# Reshaping a minibinder against a YhaV toxin

A phenylalanine on a helix of the target, a YhaV family toxin from an Alteromonas type II toxin-antitoxin system, lay between both helices of a 63-residue minibinder.

Target: MKVHGWTFYWHKAFQIIYSNLLSEVVKLSEKDPDHFDQHPTFKLYESVNNCIFHRVAPDPAHKQFNLGDTFRERNMKHWRRVKKGMPYRFRLFFQYNSGEGAILLAWLNDHSTLRKHNAKTDVYTVFKKKVASGEIPNSFNDLLKECTAAQIQKSS

Starting binder: MSKRQKKVVKRTSKSLAFLENALKESGGKDFVFRYMFEGLLYLIVRITGKNPEEVMRELRESL

Modelled complex:
């Protein structure tokens, strides 16, 4: 089944933000166990998981993930981003490759990089800089190599 | 649980079921899925007050 045939990987740039997000949600659940699910931080966490498992996994090739016209780079057309299903001003960036059967979760913005047109802190401006600097590898193969290096693998 | 919390648990449980299937297919070795699975399970436990084993039993029975 192509929807369930994907191996997921993550880059450290995604892992850092996702782990911090989960850590904040855990703290909220301890401080306000009856209402933490109404907090924007929990809603972001829920939306991220929903998007990964119920939007990206079923069809990573879907046109909803195409980069918008306001951010056009010829060498970055293979990048995909999640906008639909995310809270306002948040984006999640990934790549996929059908031949490898792999989805690579690359980055998720936070409150310091919210979508804001013409700002140096804008999510797309920051993402472009991260790719240009090599912080997030641009090519699928280079990105996968860094994602694979982050996994614990055991030889039998 | 409130009606709101029941809806959150229902949505979160769908993601947990997806991750359990993915982990079974990988033989439990996918680090990314395991980390996400444990996070979701913890939060369902916090919302429901049930222990992890009861949460998983109910999830499997609903499949």
């Amino acid at each position: 089944m192509k929807v369930h045939g994907w191996t997921f990987y993550w880059h450290k740039a995604f892992q850092i933000i996702y782990s911090n997000l989960l850590s904040e949600v855990v703290k909220l659940s301890e401080k306000d166990p009856d209402h933490f699910d109404q907090h924007p931080t929990f809603k972001l966490y829920e939306s991220v998981n929903n998007c990964i498992f119920h939007r990206v996994a079923p069809d990573p090739a879907h046109k909803q993930f195409n980069l918008g016209d306001t951010f056009r780079e010829r060498n970055m057309k293979h990048w995909r981003r999640v906008k639909k299903g995310m809270p306002y001003r948040f984006r999640l960036f990934f790549q996929y490759n059908s031949g490898e059967g792999a989805i690579l979760l690359a980055w998720l913005n936070d409150h310091s990089t919210l979508r804001k047109h013409n700002a140096k802190t804008d999510v797309y401006t920051v993402f472009k800089k991260k790719v240009a600097s090599g912080e997030i590898p641009n090519s699928f193969n280079d990105l996968l190599k860094e994602c694979t290096a982050a996994q614990i693998q055991k030889s039998s | 649980m409130s009606k709101r919390q029941k809806k959150v648990v229902k949505r979160t449980s769908k993601s947990l079921a997806f991750l359990e299937n993915a982990l079974k297919e990988s033989g439990g070795k996918d680090f990314v899925f395991r980390y996400m699975f444990e996070g979701l399970l913890y939060l369902i436990v916090r919302i429901t007050g049930k222990n992890p084993e009861e949460v998983m039993r109910e999830l499997r029975e609903s499949l």

That residue, target Phe53, adjoined a hydrophobic patch including Trp10 and Tyr18. All structures and binding outcomes here were computed, not measured. Each mutant was built on, and compared with, the best design so far. Substitutions always refer to the binder.

## R4K and K14Y

Arg4, on the first helix, made a salt bridge with target Asp37, hydrogen-bonded to the Asp34 backbone and touched Gln38, while Lys14 grazed target His54. With R4K and K14Y, the binder was predicted to hold the target less firmly. Lys4 hardly reached the target and Tyr14 found no stable partner. Lysine kept the charge but probably lacked arginine's reach and hydrogen-bonding capacity.

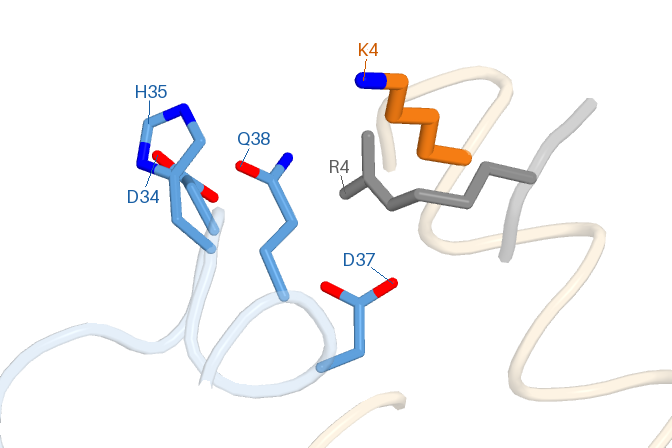
R4K near target Asp34, His35, Asp37 and Gln38, with the old side chain gray, the new one orange and target residues blue. The close-ups each come from a single predicted structure, whose polar contacts are dashed; some don't hold up in repeat predictions, and the text doesn't count them.

## S15E and D30L

Ser15 touched target Phe53 and hydrogen-bonded to His54, and Asp30, in the loop, brushed target Phe8. Adding S15E and D30L was expected to make binding far weaker. Glu15 kept both partners and Leu30 reached target Met1, but binder Tyr35 lost its hydrogen bond. A charge beside Phe53 may have been costly.

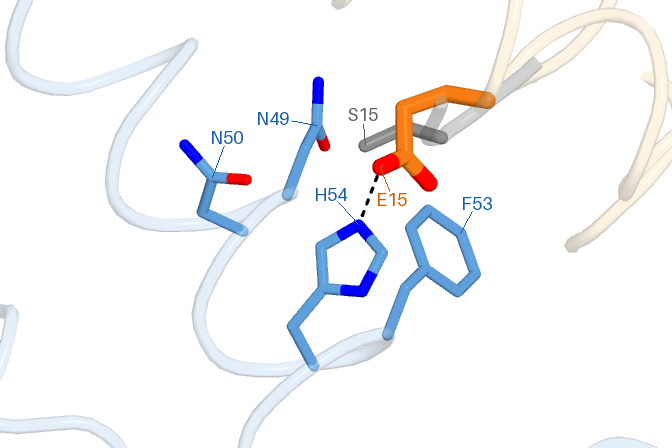
S15E with target Asn49, Asn50, Phe53 and His54.

## F31L and M36K

On the second helix, Phe31 rested on target Trp10, and Met36 lay among target Trp10, Tyr18 and Phe53. The model suggested that F31L and M36K greatly loosened binding. No reliable bound arrangement emerged, plausibly because lysine brought a charge into an aromatic pocket.

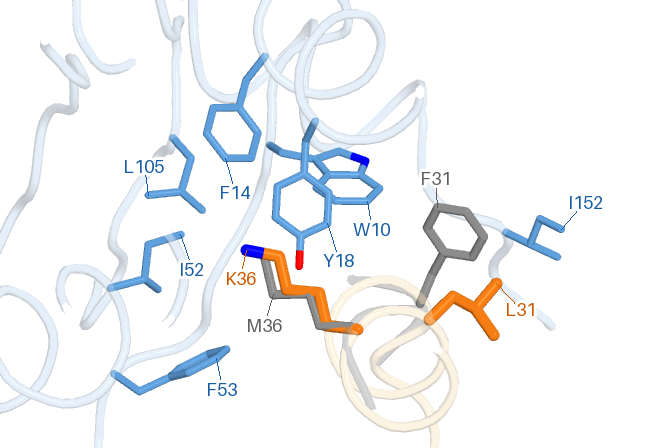
M36K and F31L, overlaid on the earlier pose, with target Trp10, Tyr18 and Phe53.

## Q5H and F31S

Gln5 hydrogen-bonded to the backbone of target Asp34, and Phe31 met target Trp10. With Q5H and F31S, binding was likely to be comparable, and the starting design stayed. His5 preserved the bond and leaned against Asp34, while Ser31 made no lasting contact. The ring at position 31 therefore seemed dispensable.

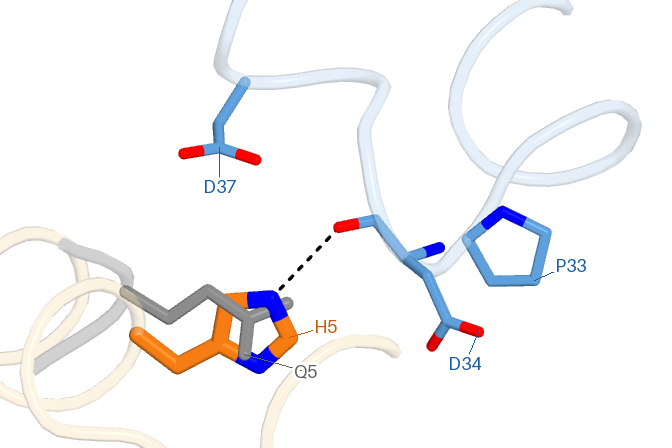
Q5H with target Pro33, Asp34 and Asp37.

## F31P and L40I

Phe31 lay against target Trp10, and Leu40 against target Tyr45. Following F31P and L40I, the binder was predicted to bind more strongly, and both were carried forward. Ile40 still touched Tyr45 and added a hydrogen bond through its own backbone. Pro31 only skimmed target Gln151, but proline suits the start of a helix and may have steadied it.

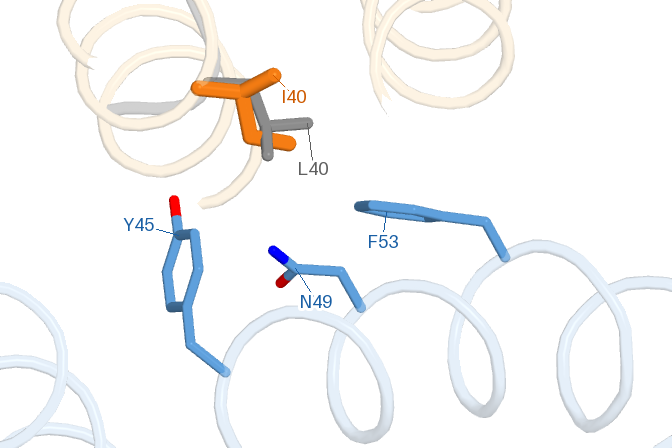
L40I with target Tyr45, Asn49 and Phe53.

## A22M and I40F

Ala22 touched target Met1, and Ile40 sat against target Tyr45. The A22M and I40F mutant lost heavily on predicted affinity. Met22 had no stable partner. Phe40 reached target Tyr45, Asn49 and Phe53, but hydrogen bonds from binder Arg4, Gln5 and Tyr42 vanished, suggesting that the added bulk shifted the helices.

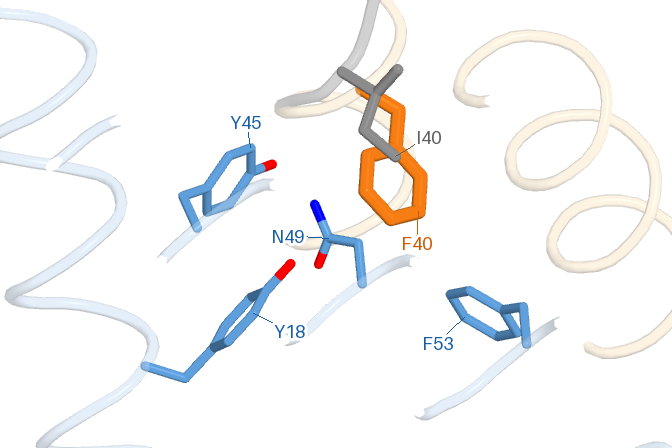
I40F with target Tyr18, Tyr45, Asn49 and Phe53.

## F18M and R46H

Phe18 contacted target Val3 and Phe53, while Arg46 stretched across target Ser29, Glu30 and Phe36. With F18M and R46H, the modelled binder held the target less firmly. Met18 exchanged Val3 for His54, and neither His46 nor binder Leu43 reached Phe36. Shorter and mostly neutral, histidine probably suited Glu30 less well.

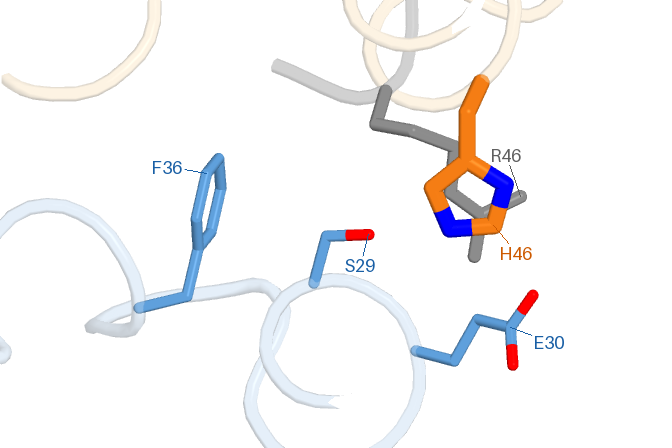
R46H with target Ser29, Glu30 and Phe36.

## Y35A and I40V

Tyr35 covered target Trp10, Tyr18, Ser19 and Leu22, hydrogen-bonding to Ser19, and Ile40 met target Tyr45. Adding Y35A and I40V was expected to weaken binding. Ala35 retained only Trp10, and Val40 scarcely touched the target. Both truncations likely left hydrophobic surface uncovered.

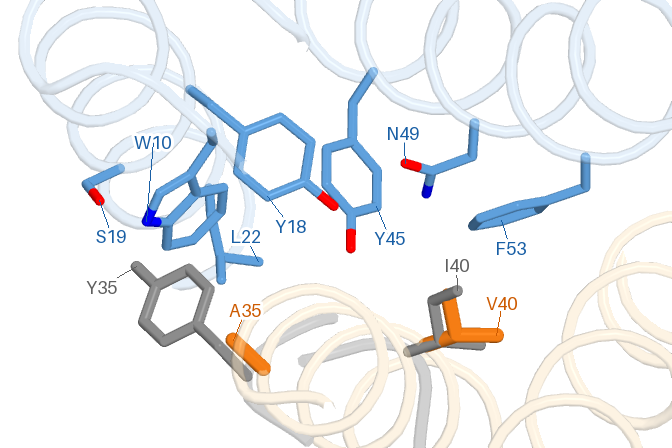
Y35A and I40V with target Trp10, Tyr18, Ser19, Leu22 and Tyr45.

## G39M and Y42S

Gly39 lay just within reach of target Leu22 and Tyr45, while Tyr42 rested on target Val26 and hydrogen-bonded to Glu30. The modelled complex suggested that G39M and Y42S loosened binding sharply. Met39 contacted Leu22 and Val26, but Ser42 gave up the Glu30 bond. Methionine may also have wedged apart surfaces that glycine let approach.

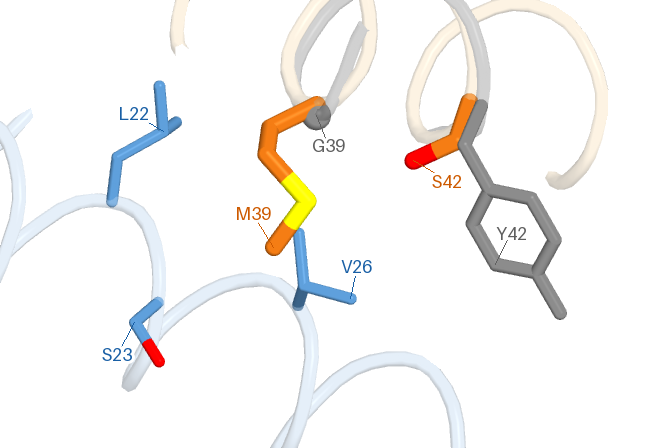
G39M and Y42S, with the old binder overlaid on the new pose, near target Leu22, Ser23 and Val26.

## E25Y and F33Q

Glu25 had no regular partner, whereas Phe33 nestled among target Met1, Val3 and Phe8. With E25Y and F33Q, predicted binding was poorer. Tyr25 brushed Val3, and Gln33 only grazed target Trp6 and Phe8. A polar amide was probably a poor replacement in this greasy corner.

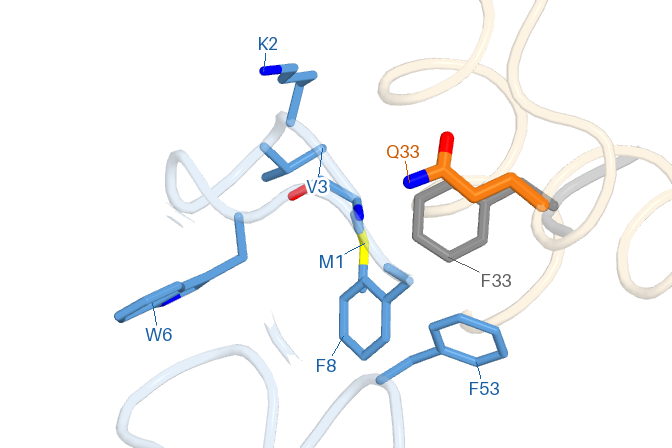
F33Q with target Met1, Val3, Trp6, Phe8 and Phe53.

## S15A and S26D

Ser15 touched target Phe53, and Ser26 touched target Met1. Following S15A and S26D, the binder was predicted to bind more weakly. Ala15 kept Phe53, but Asp26 left Met1 and binder Val32 lost target Tyr9. Aspartate may have been unwelcome beside the methionine.

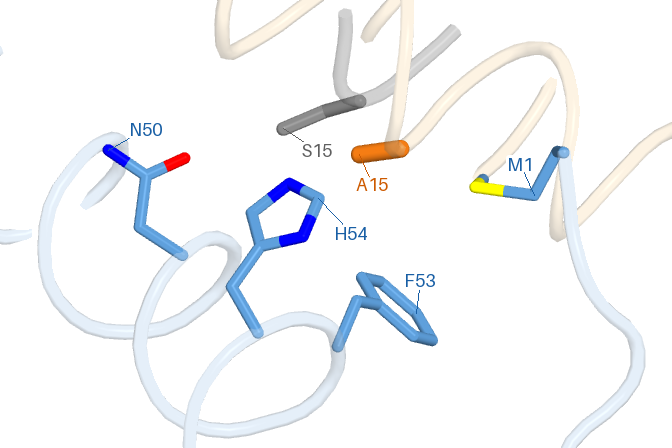
S15A with target Met1, Asn50, Phe53 and His54.

## L43P and R46D

Leu43 fitted against target Val25, Phe36 and Tyr45, and Arg46 lay over target Ser29, Glu30 and Phe36. The L43P and R46D mutant fell far behind on computed affinity. It found no convincing placement on the target. Proline likely disrupted the helix, and aspartate could have repelled Glu30.

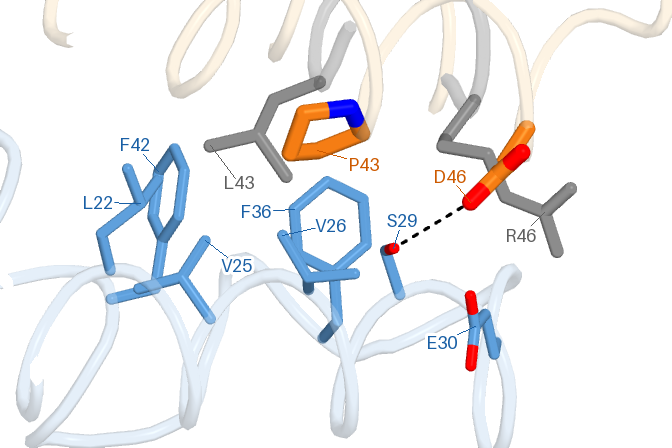
L43P and R46D with target Val25, Ser29, Glu30 and Phe36.

## G39R and R46H

Gly39 faced target Leu22 and Tyr45, and Arg46 spanned target Ser29, Glu30 and Phe36. With G39R and R46H, the predicted hold was much less firm. His46 hydrogen-bonded to Ser29, and Arg39 pressed on Leu22, which binder Tyr35 no longer reached. R46H had cost less alongside F18M, hinting that crowding at position 39 added to the damage.

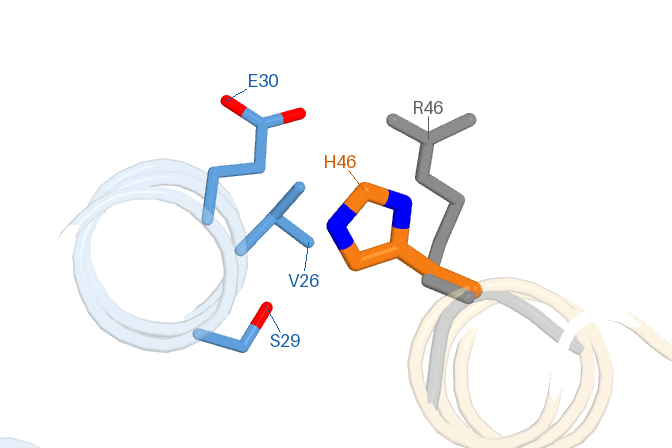
R46H, with the old binder overlaid on the new pose, near target Val26, Ser29 and Glu30.

## V8M and R11E

Val8 touched target Phe42, and Arg11 formed a salt bridge with target Glu46. Adding V8M and R11E was expected to make binding weaker. Met8 contacted both Phe42 and Asp37, but the bridge disappeared. Putting one carboxylate near another was the likely problem.

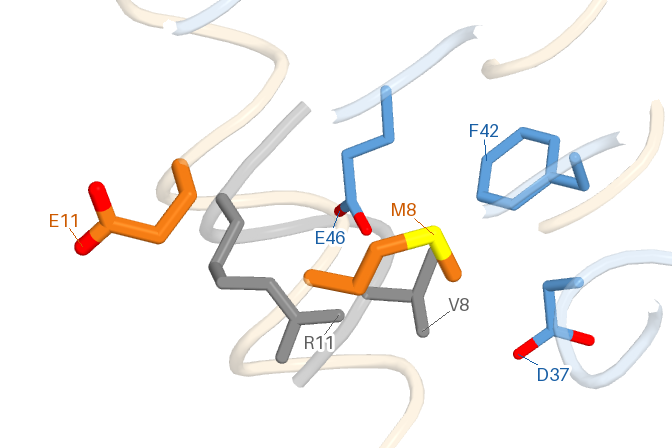
V8M and R11E with target Asp37, Phe42 and Glu46.

## S15N and Y35W

Ser15 adjoined target Phe53, and Tyr35 spread over target Trp10, Tyr18, Ser19 and Leu22. The model suggested that S15N and Y35W tightened binding, and both were kept. Asn15 hydrogen-bonded to target Asn50 and His54, apparently supplying the polarity alanine lacked without glutamate's charge. Trp35 gave up the Ser19 hydrogen bond but covered Tyr18, Ser19 and Leu22, while binder Met36 gained target Phe14.

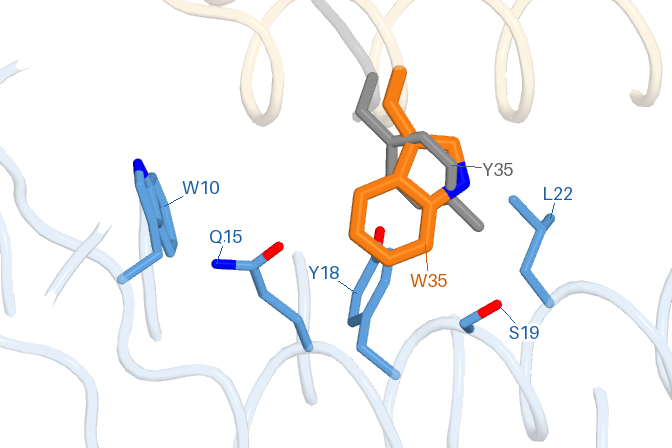
Y35W with target Trp10, Gln15, Tyr18, Ser19 and Leu22.

## L19Y and D30E

Leu19 touched target Phe53, and Asp30 now hydrogen-bonded to target Trp10 and Gln151. With L19Y and D30E, binding was likely to be far poorer. Tyr19 left Phe53, Glu30 lost both bonds, and binder Trp35, Met36 and Ile40 shed contacts. Both positions may have needed their shorter side chains.

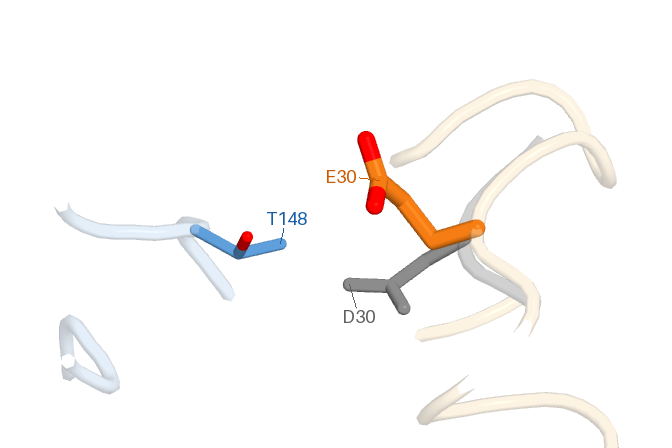
D30E, with the old binder overlaid on the new pose, near target Thr148.

## V8A and T12L

Val8 contacted target Asp37 and Phe42, while Thr12 only skimmed target Phe42 and Glu46. Following V8A and T12L, the binder was predicted to bind more strongly, and both were retained. Leu12 settled onto Phe42, Ala8 kept both partners, and binder Arg4 and Gln5 gained contacts. Alanine perhaps let the helix approach while leucine covered the ring.

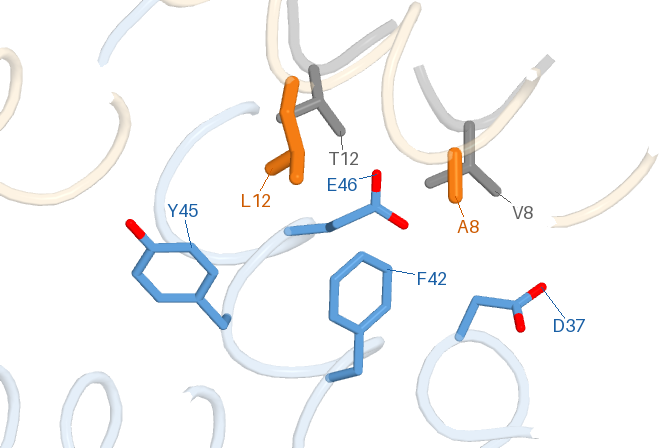
V8A and T12L with target Asp37, Phe42, Tyr45 and Glu46.

## The resulting design

The best design overall carried V8A, T12L, S15N, F31P, Y35W and L40I. It was predicted to bind far better than the start, with a confidently modelled interface.

Final binder: MSKRQKKAVKRLSKNLAFLENALKESGGKDPVFRWMFEGILYLIVRITGKNPEEVMRELRESL

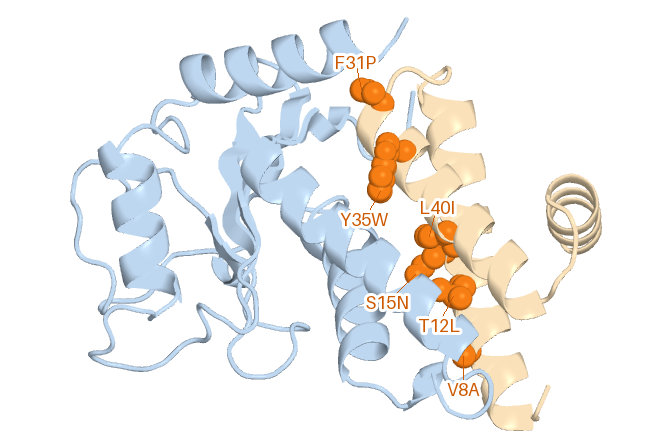
The final complex, with the target pale blue, the binder pale orange and side chains that differ from the start as orange spheres.

## What this target wants

Substitutions came in pairs, so preferences at single positions were inferences. The predictions favored a hydrophobic core: binder Phe18, Leu19, Phe33, Met36 and Ile40 around target Phe53, a large aromatic at position 35 over target Tyr18 and Leu22, and binder Tyr42 and Leu43 by target Val26. Alanine at 8 with leucine at 12 suited target Phe42.

At the rim, they favored arginines at binder positions 4, 11 and 46, facing target Asp37, Glu46 and Glu30, respectively. Asparagine at 15 reached target Asn50 and His54, and aspartate at 30 with proline at 31 suited the turn into the second helix.

They disfavored charge in the aromatic pocket, acids opposite the target's acids, proline in mid-helix, long side chains in place of binder Gly39, and anything much larger or smaller than isoleucine at position 40.